The target is an FkbM family methyltransferase from Eubacteriales: MCDDGEIVVPVATIDEIVEKENPKVTMIKMDIEGSELEALKGAKKTIQRNKPKLAICIYHKPEDMLEIPLYIKSLVPEYKLYVRHHSNSNVETVLYAVRP

The starting binder is a 117-residue nanobody: QVQLQESGGGLVQAGGSLRLSCAASGSISSFDRMGWYRQAPGKQRELVAVIEGGSTKYADSVKGRFTISRDNAKNTVYLQMDSLRPEDTAVYYCNANREGMITEEYWGQGTQVTVSS

Predicted starting complex, target first:
């Protein structure tokens, strides 16, 4: 679930972490208080190469609801995108991306 | 770089037992989920057993015969295989996941288990 109370500032980008540890990345989740688009830019290579499932909070900034889906589609045009609202918490909107 | 290394495979007669081990090396201190998959020649890889947070899950074909366990201090997962059958013959692969902002997945190279009649 998307959690708006978790503030973790990564020391390194996702691309840097992946180069060091060399995992296969199967999913990326982001709930980082409005830093989601910037963090996605630091994950460009990982997303293009691994095409992981994405679960990205898009409610922290008004522009995220437009800019994040556009950026994700620019990286992997074949992603299927959908949005889910979680009814039992504060209004939380999560963008999901999966390969068809 | 993280590596998973399986050991303990070999040839065993039907009804026998083997214990597989998978040790993780590298910079990762723990995994959230570890498990075993197997692939027989000409078949798709299938889940055998997985352990996550003390909970275990088994394929129906091995339930009651196989037991997964882990030693978190050693970053090692085990598969105790009892009452082995010829159809258990396969390459057994260790799998491990670490959860966080990214889900990191790792696979071992596999260890052969051959069960003769």
């Amino acid at each position: 679930m998307c959690d708006d109370g978790e503030i973790v500032v990564p020391v390194a980008t996702i691309d840097e972490i992946v180069e060091k540890e060399n995992p296969k990345v199967t999913m990326i989740k982001m709930d980082i208080e409005g830093s989601e688009l910037e963090a996605l830019k630091g994950a460009k290579k990982t997303i293009q190469r691994n095409k992981p499932k994405l679960a990205i909070c898009i409610y922290h900034k008004p522009e995220d609801m437009l800019e994040i889906p556009l950026y994700i589609k620019s990286l992997v045009p074949e992603y299927k995108l959908y949005v889910r609202h979680h009814s039992n918490s504060n209004v939380e909107t999560v963008l999901y991306a999966v390969r068809p | 770089q993280v590596q998973l290394q399986e050991s303990g495979g070999g040839l065993v007669q039907a009804g026998g037992s083997l214990r597989l081990s998978c040790a993780a090396s590298g910079s990762i201190s723990s995994f959230d989920r570890m498990g075993w998959y197997r692939q027989a020649p000409g078949k798709q890889r299938e889940l055998v057993a997985v352990i996550e947070g003390g909970s275990t899950k088994y394929a129906d074909s091995v339930k009651g015969r196989f037991t997964i366990s882990r030693d978190n201090a050693k970053n090692t997962v085990y598969l105790q295989m009892d009452s082995l059958r010829p159809e258990d013959t396969a390459v057994y692969y260790c799998n491990a996941n670490r959860e966080g902002m990214i889900t990191e997945e790792y696979w071992g190279q596999g260890t052969q288990v051959t069960v003769s009649s």

The site spans a target helix (Ile14 to Glu21), a loop (Asn22, Pro23) and a strand (Lys24 to Lys29). The binder's CDR3 loop lies along that strand, pairing backbone to backbone. Numbering is sequential along each chain rather than by an antibody scheme, and residues belong to the binder unless marked as the target's. All structures and outcomes here are computed predictions, untested by experiment.

## Round 1: Position 103

Thr103→Pro replaces a residue that hydrogen-bonds through its backbone to target Thr26 and Met27 and rests against the latter. This binder is predicted to bind far more weakly than the start. No reliable pose emerges, probably because proline lacks the amide hydrogen used in strand pairing.

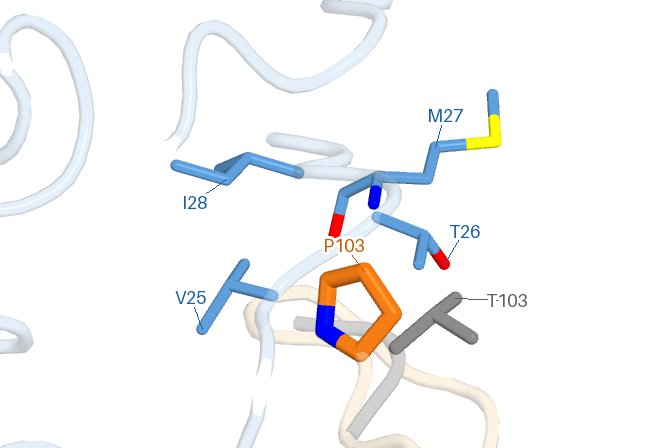
Thr103→Pro overlaid on the earlier pose, with the old side chain gray, the new one orange and target Val25 to Ile28 blue. Each close-up shows one of several predicted models, with close polar atoms joined by dashes; the text follows the consensus of the predictions, so the two can differ.

## Round 2: Positions 100, 103, 105

Next come Gly100→Asn, Thr103→Ile and Glu105→Tyr. Gly100 grazes target Lys29, Thr103 pairs with the strand, and Glu105 bonds to the backbone of target Lys24 while touching it and target Thr26. The result is a much looser predicted binder than the start. Its placement is uncertain, so contacts cannot tell us which replacement is responsible.

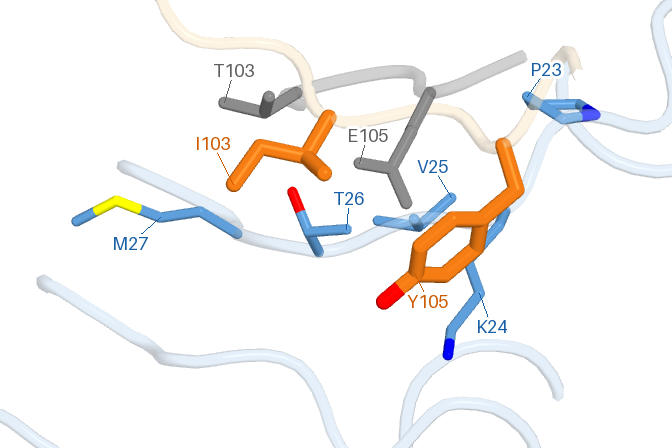
Glu105→Tyr and Thr103→Ile overlaid on the earlier pose beside target Pro23 to Met27.

## Round 3: Positions 100, 101, 104

Gly100→Trp, beside target Lys29, joins Met101→Leu and Glu104→Tyr. Met101 touches target Ile14 and bonds to the backbone of target Lys29; Glu104 lies against target Pro23, near the like charge of target Glu21. As a result of these replacements, predicted affinity falls sharply. No pose is dependable. Losing glycine's flexibility may distort the loop, though that change is not isolated.

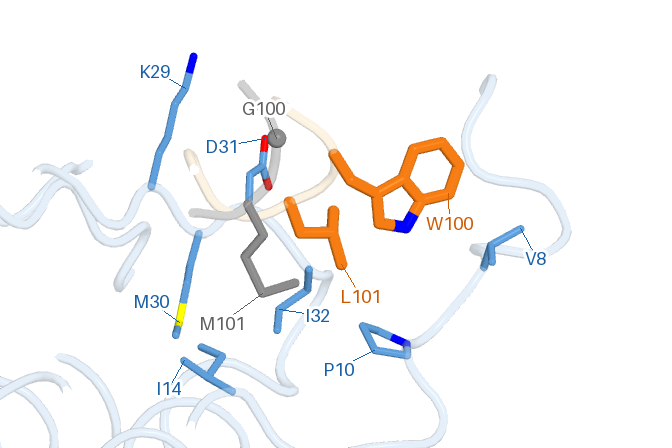
Met101→Leu and Gly100→Trp near target Ile14 and Lys29 to Ile32.

## Round 4: Position 105

Glu105→Pro alters the backbone partner of target Lys24. With it, the modelled binder holds the target far less firmly. It has no settled pose, and as at position 103, proline plausibly interrupts the strand pairing.

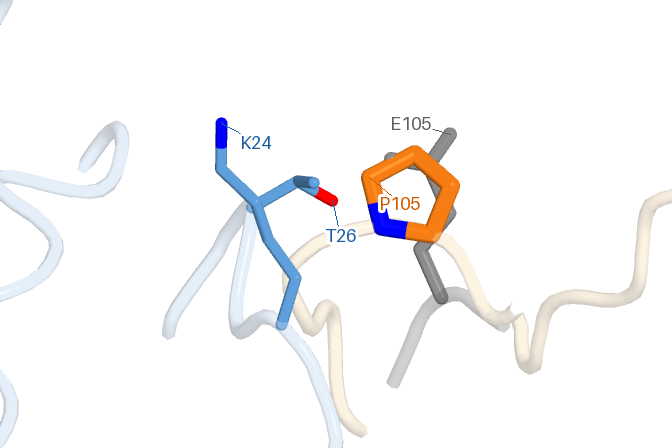
Glu105→Pro overlaid on the earlier pose beside target Lys24 and Thr26.

## Round 5: Positions 98, 104, 105

Arg98→Lys changes the residue that forms a salt bridge with target Glu21, while Glu104→Arg and Glu105→Ala change the neighbours of target Pro23 and Lys24. For this trio, predicted binding is much lower. The new contacts are unresolved, but removing the like charge at 104 is evidently not enough in this combination.

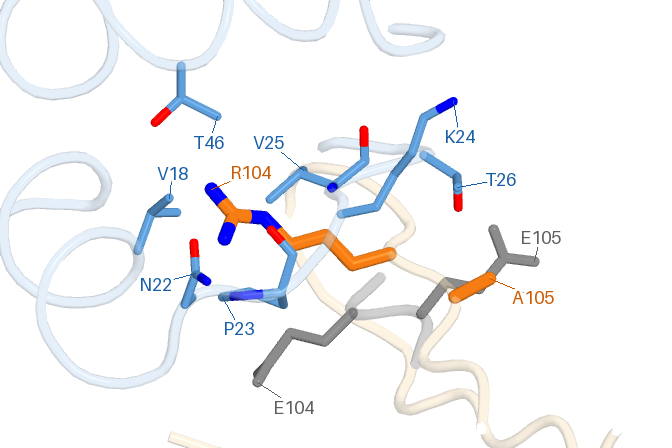
Glu105→Ala and Glu104→Arg overlaid on the earlier pose near target Asn22 to Thr26.

## Round 6: Position 101

Met101→Asp puts a short, charged side chain where methionine leans on target Ile14. The binder is predicted to underperform the start by a wide margin. It cannot be placed reliably, perhaps because a carboxylate is costly to strip of water and offers little to a hydrophobic surface.

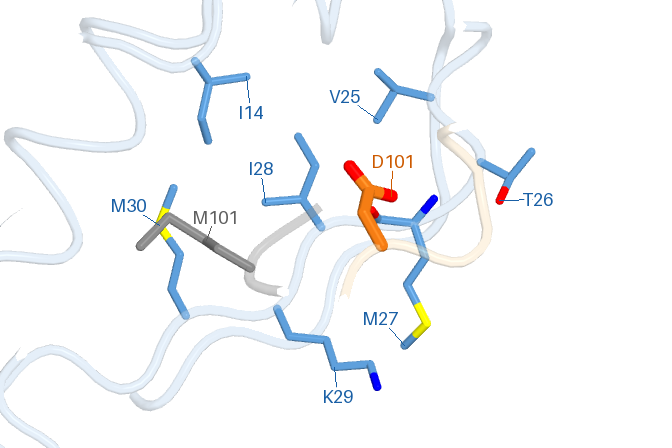
Met101→Asp overlaid on the earlier pose near target Ile14, Ile28 and Lys29.

## Round 7: Positions 98, 103, 105

Arg98→Asn removes the charge facing target Glu21, and Thr103→Tyr and Glu105→Tyr put rings on residues paired with the target strand. This binder is expected to bind far more weakly than the start. Without a trustworthy pose, both lost charge and added bulk remain possible causes.

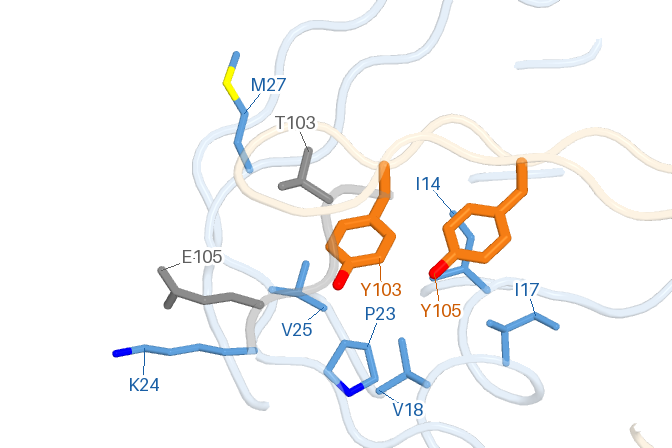
Thr103→Tyr and Glu105→Tyr near target Pro23, Lys24, Val25 and Met27.

## Round 8: Position 98

Here it is Arg98→Gln alone, making the partner of target Glu21 neutral. The result is a looser predicted binder than the start. Its pose is uncertain, but glutamine cannot form a salt bridge, which suggests that the charge pair contributes.

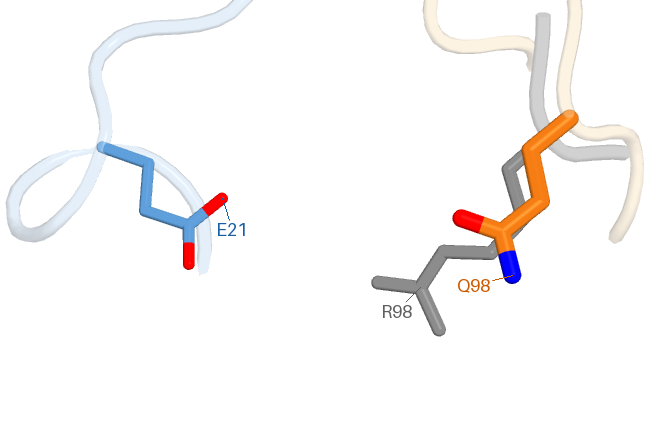
Arg98→Gln beside target Glu21.

## Round 9: Positions 27, 99, 106

The replacements are Ser27→Ala in CDR1, with Glu99→Leu and Tyr106→Phe in CDR3. Ser27 and Glu99 only brush target Glu21 and Lys29, respectively, and Tyr106 sits on target Pro23. As a result of the three, predicted affinity rises greatly, and all are carried forward in the best design so far.

Phe106 touches target Glu21 as well as Pro23, Ala27 still skims target Glu21, and Leu99 makes no lasting contact. Elsewhere, Gln1 gains a backbone hydrogen bond with target Lys20, Val2 meets target Glu21, and the backbone of binder Ile28 bonds to that same glutamate. Shedding hydroxyl groups may let the binder settle around the helix end, though no single replacement can be credited.

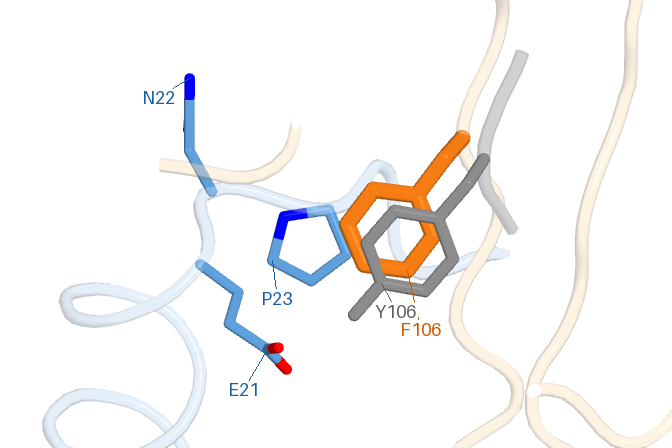
Tyr106→Phe beside target Glu21, Asn22 and Pro23.

## Round 10: Position 28

Ile28→Leu reshapes the CDR1 residue that touches target Glu21 and bonds to it through the backbone. With this replacement, the modelled binder holds the target more firmly and becomes the best design so far. Leu28 keeps those contacts and also reaches target Lys20. Branching farther from the backbone probably suits it to the lysine's hydrocarbon stem.

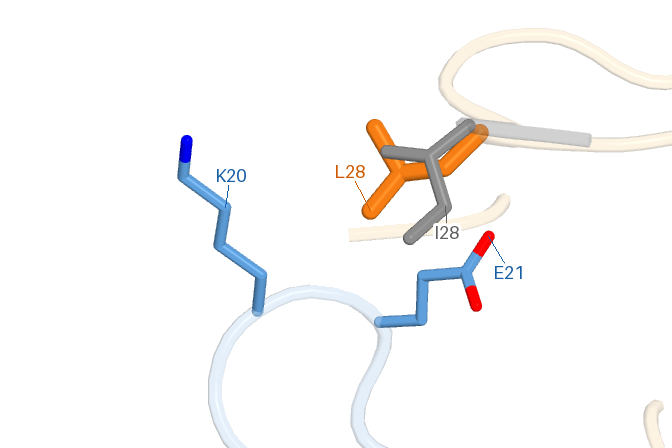
Binder Ile28→Leu beside target Lys20 and Glu21.

## Round 11: Positions 102, 103, 105

Ile102→Thr, Thr103→Ser and Glu105→Asp each shrink a side chain. Ile102 nestles against target Ile14 and Ile28, while the other two touch target Met27 and Thr26, respectively. For this set, predicted binding is far lower than for the best design so far. No clear pose remains; smaller side chains may leave the target's nonpolar surface poorly covered.

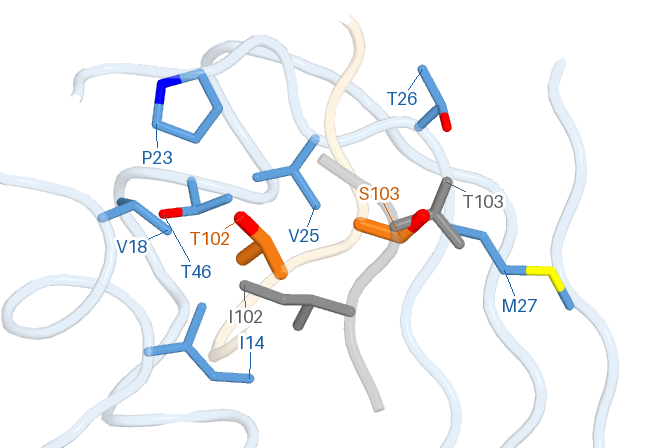
Ile102→Thr and Thr103→Ser overlaid on the earlier pose near target Ile14 and Val25 to Met27.

## Round 12: Positions 101, 104, 106

Met101→Asp, Glu104→Phe and Phe106→Tyr change one residue on target Ile14 and two beside target Glu21 and Pro23. The binder is predicted to fall well short of the best design so far.

Asp101 keeps its backbone bond to target Lys29 but loses target Ile14. Phe104 meets target Ile17, Pro23 and Val25, and Tyr106 adds a hydrogen bond to target Glu21. New contacts need not mean a better design: round 6 suggests that Asp101 is costly, though the others may be too.

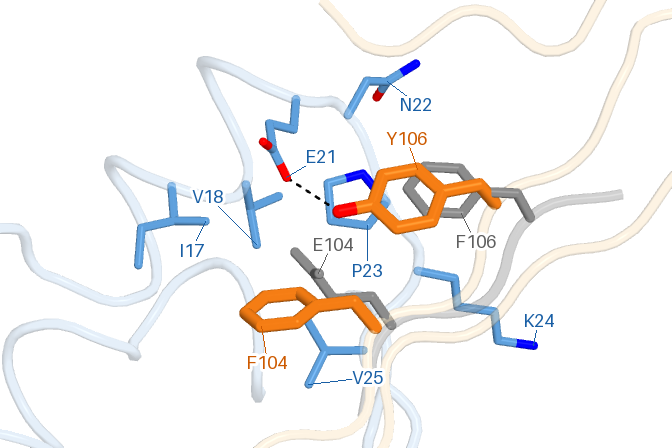
Glu104→Phe and Phe106→Tyr near target Ile17, Glu21, Pro23 and Val25.

## Round 13: Positions 26, 105, 106

Gly26→Arg, Glu105→Lys and Phe106→Met come together. Gly26 skims target Glu21, Glu105 pairs with target Lys24, and Phe106 covers target Glu21 and Pro23. This binder is predicted to bind much more weakly than the best design so far. Its pose is unresolved; repulsion near target Lys24 or loss of the ring or glycine could each contribute.

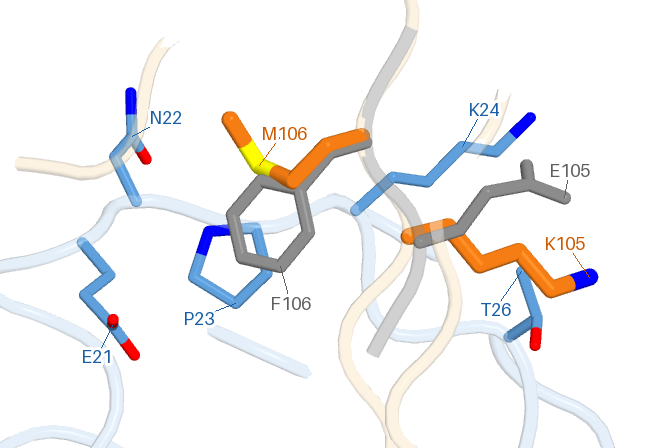
Glu105→Lys and Phe106→Met overlaid on the earlier pose near target Glu21 to Lys24.

## Round 14: Positions 28, 98, 106

Now it is Leu28→Phe, Arg98→Lys and Phe106→Ile, all at residues contacting target Glu21. The result is a far looser predicted binder than the best design so far. No convincing pose appears. Charge and hydrophobic character are conserved, so side-chain shape probably matters here.

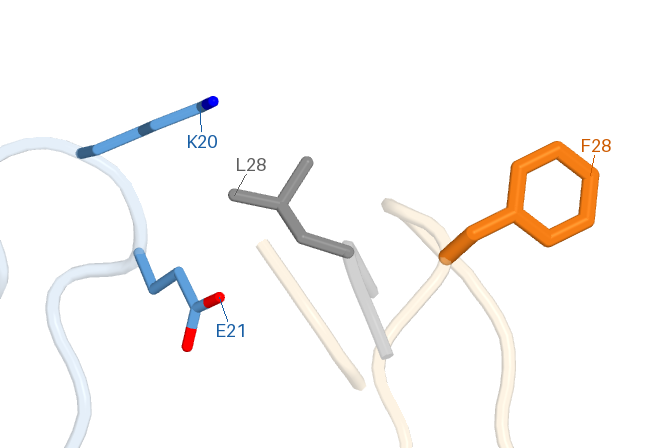
Leu28→Phe beside target Lys20 and Glu21.

## Round 15: Positions 27, 100, 101

Ala27→Met and Gly100→Tyr enlarge residues that graze target Glu21 and Lys29, respectively, while Met101→Ser shortens one lying on target Ile14. As a result, computed affinity drops steeply. The placement is unreliable, but losing hydrophobic contact at 101 would fit the aspartate results.

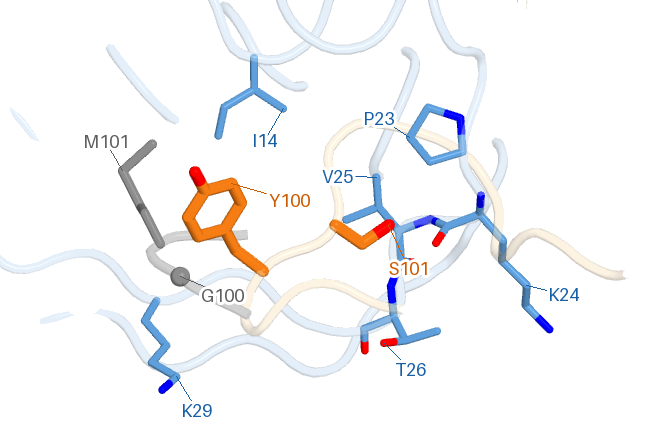
Gly100→Tyr and Met101→Ser overlaid on the earlier pose near target Ile14 and Lys29.

## Round 16: Positions 97, 101, 104

Asn97→Gln changes a residue with no stable target contact; Met101→Ile and Glu104→Phe change those on target Ile14 and Pro23. With these, the binder is expected to hold the target much less firmly. There is no dependable pose to explain why.

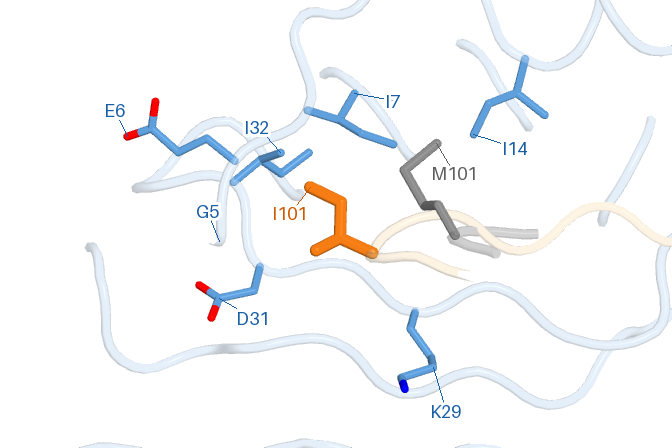
Met101→Ile near target Ile14, Lys29 and Asp31.

## Round 17: Position 26

Gly26→Ala adds a methyl group to a CDR1 residue that scarcely reaches target Glu21. For this replacement, predicted binding is far lower. Ala26 makes no persistent contact, and Val2 and Leu28 both lose target Glu21, including the backbone hydrogen bond from Leu28. Glycine likely permits a loop shape that positions these residues.

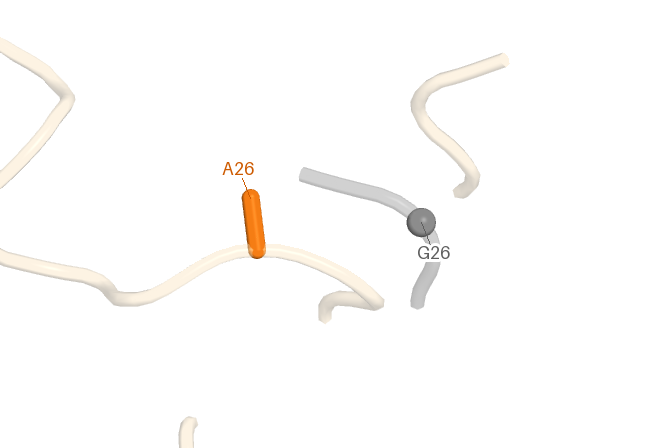
Gly26→Ala with the old binder overlaid on the new pose and no target residue close enough to draw.

## Round 18: Positions 28, 104, 106

Leu28→Ile and Phe106→Tyr restore starting residues at positions touching target Glu21, and Glu104→Phe changes the neighbour of target Pro23. The binder is predicted to underperform the best design so far by a large margin. Its contacts are uncertain. Reversing round 10 probably explains some of the loss, but the other replacements cannot be separated.

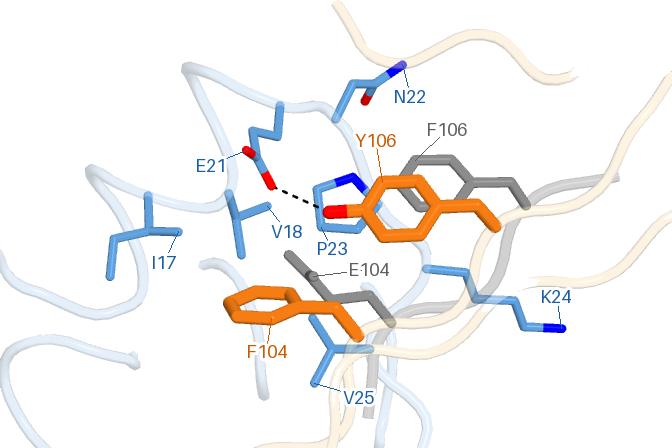
Glu104→Phe and Phe106→Tyr near target Ile17 and Glu21 to Val25.

## The design and its lessons

The best design overall comes from round 10 and carries Ser27→Ala, Ile28→Leu, Glu99→Leu and Tyr106→Phe. Its interface is confidently modelled, and it is predicted to bind far better than the start.

Its sequence is: QVQLQESGGGLVQAGGSLRLSCAASGALSSFDRMGWYRQAPGKQRELVAVIEGGSTKYADSVKGRFTISRDNAKNTVYLQMDSLRPEDTAVYYCNANRLGMITEEFWGQGTQVTVSS

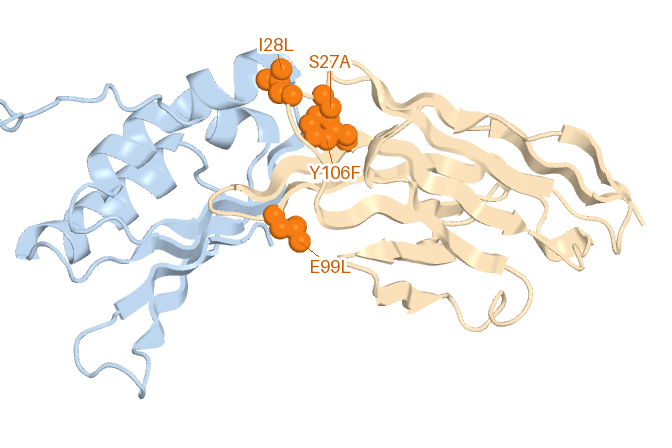
The whole final complex, with the target pale blue, the binder pale orange and side chains that differ from the start as orange spheres.

The predictions favor a CDR3 that pairs with the target strand through the backbones of residues 101, 103 and 105. They favor hydrophobic Met101 and Ile102 against target Ile14, with Thr103 and Glu105 retained along the strand, although much of that side-chain evidence comes from combined replacements. Around target Glu21, they favor positive Arg98, flexible Gly26 and leucine over isoleucine at binder position 28, alongside contacts from Gln1 and Val2. Phe106, over target Glu21 and Pro23, is favored as part of a set with Ala27 and Leu99.

The predictions argue against proline at 103 or 105, aspartate at 101, neutral glutamine at 98 and even a methyl group at 26. Glu104 looks improvable beside a like charge, yet every combination that replaces it fares far worse, and its effect alone remains unknown.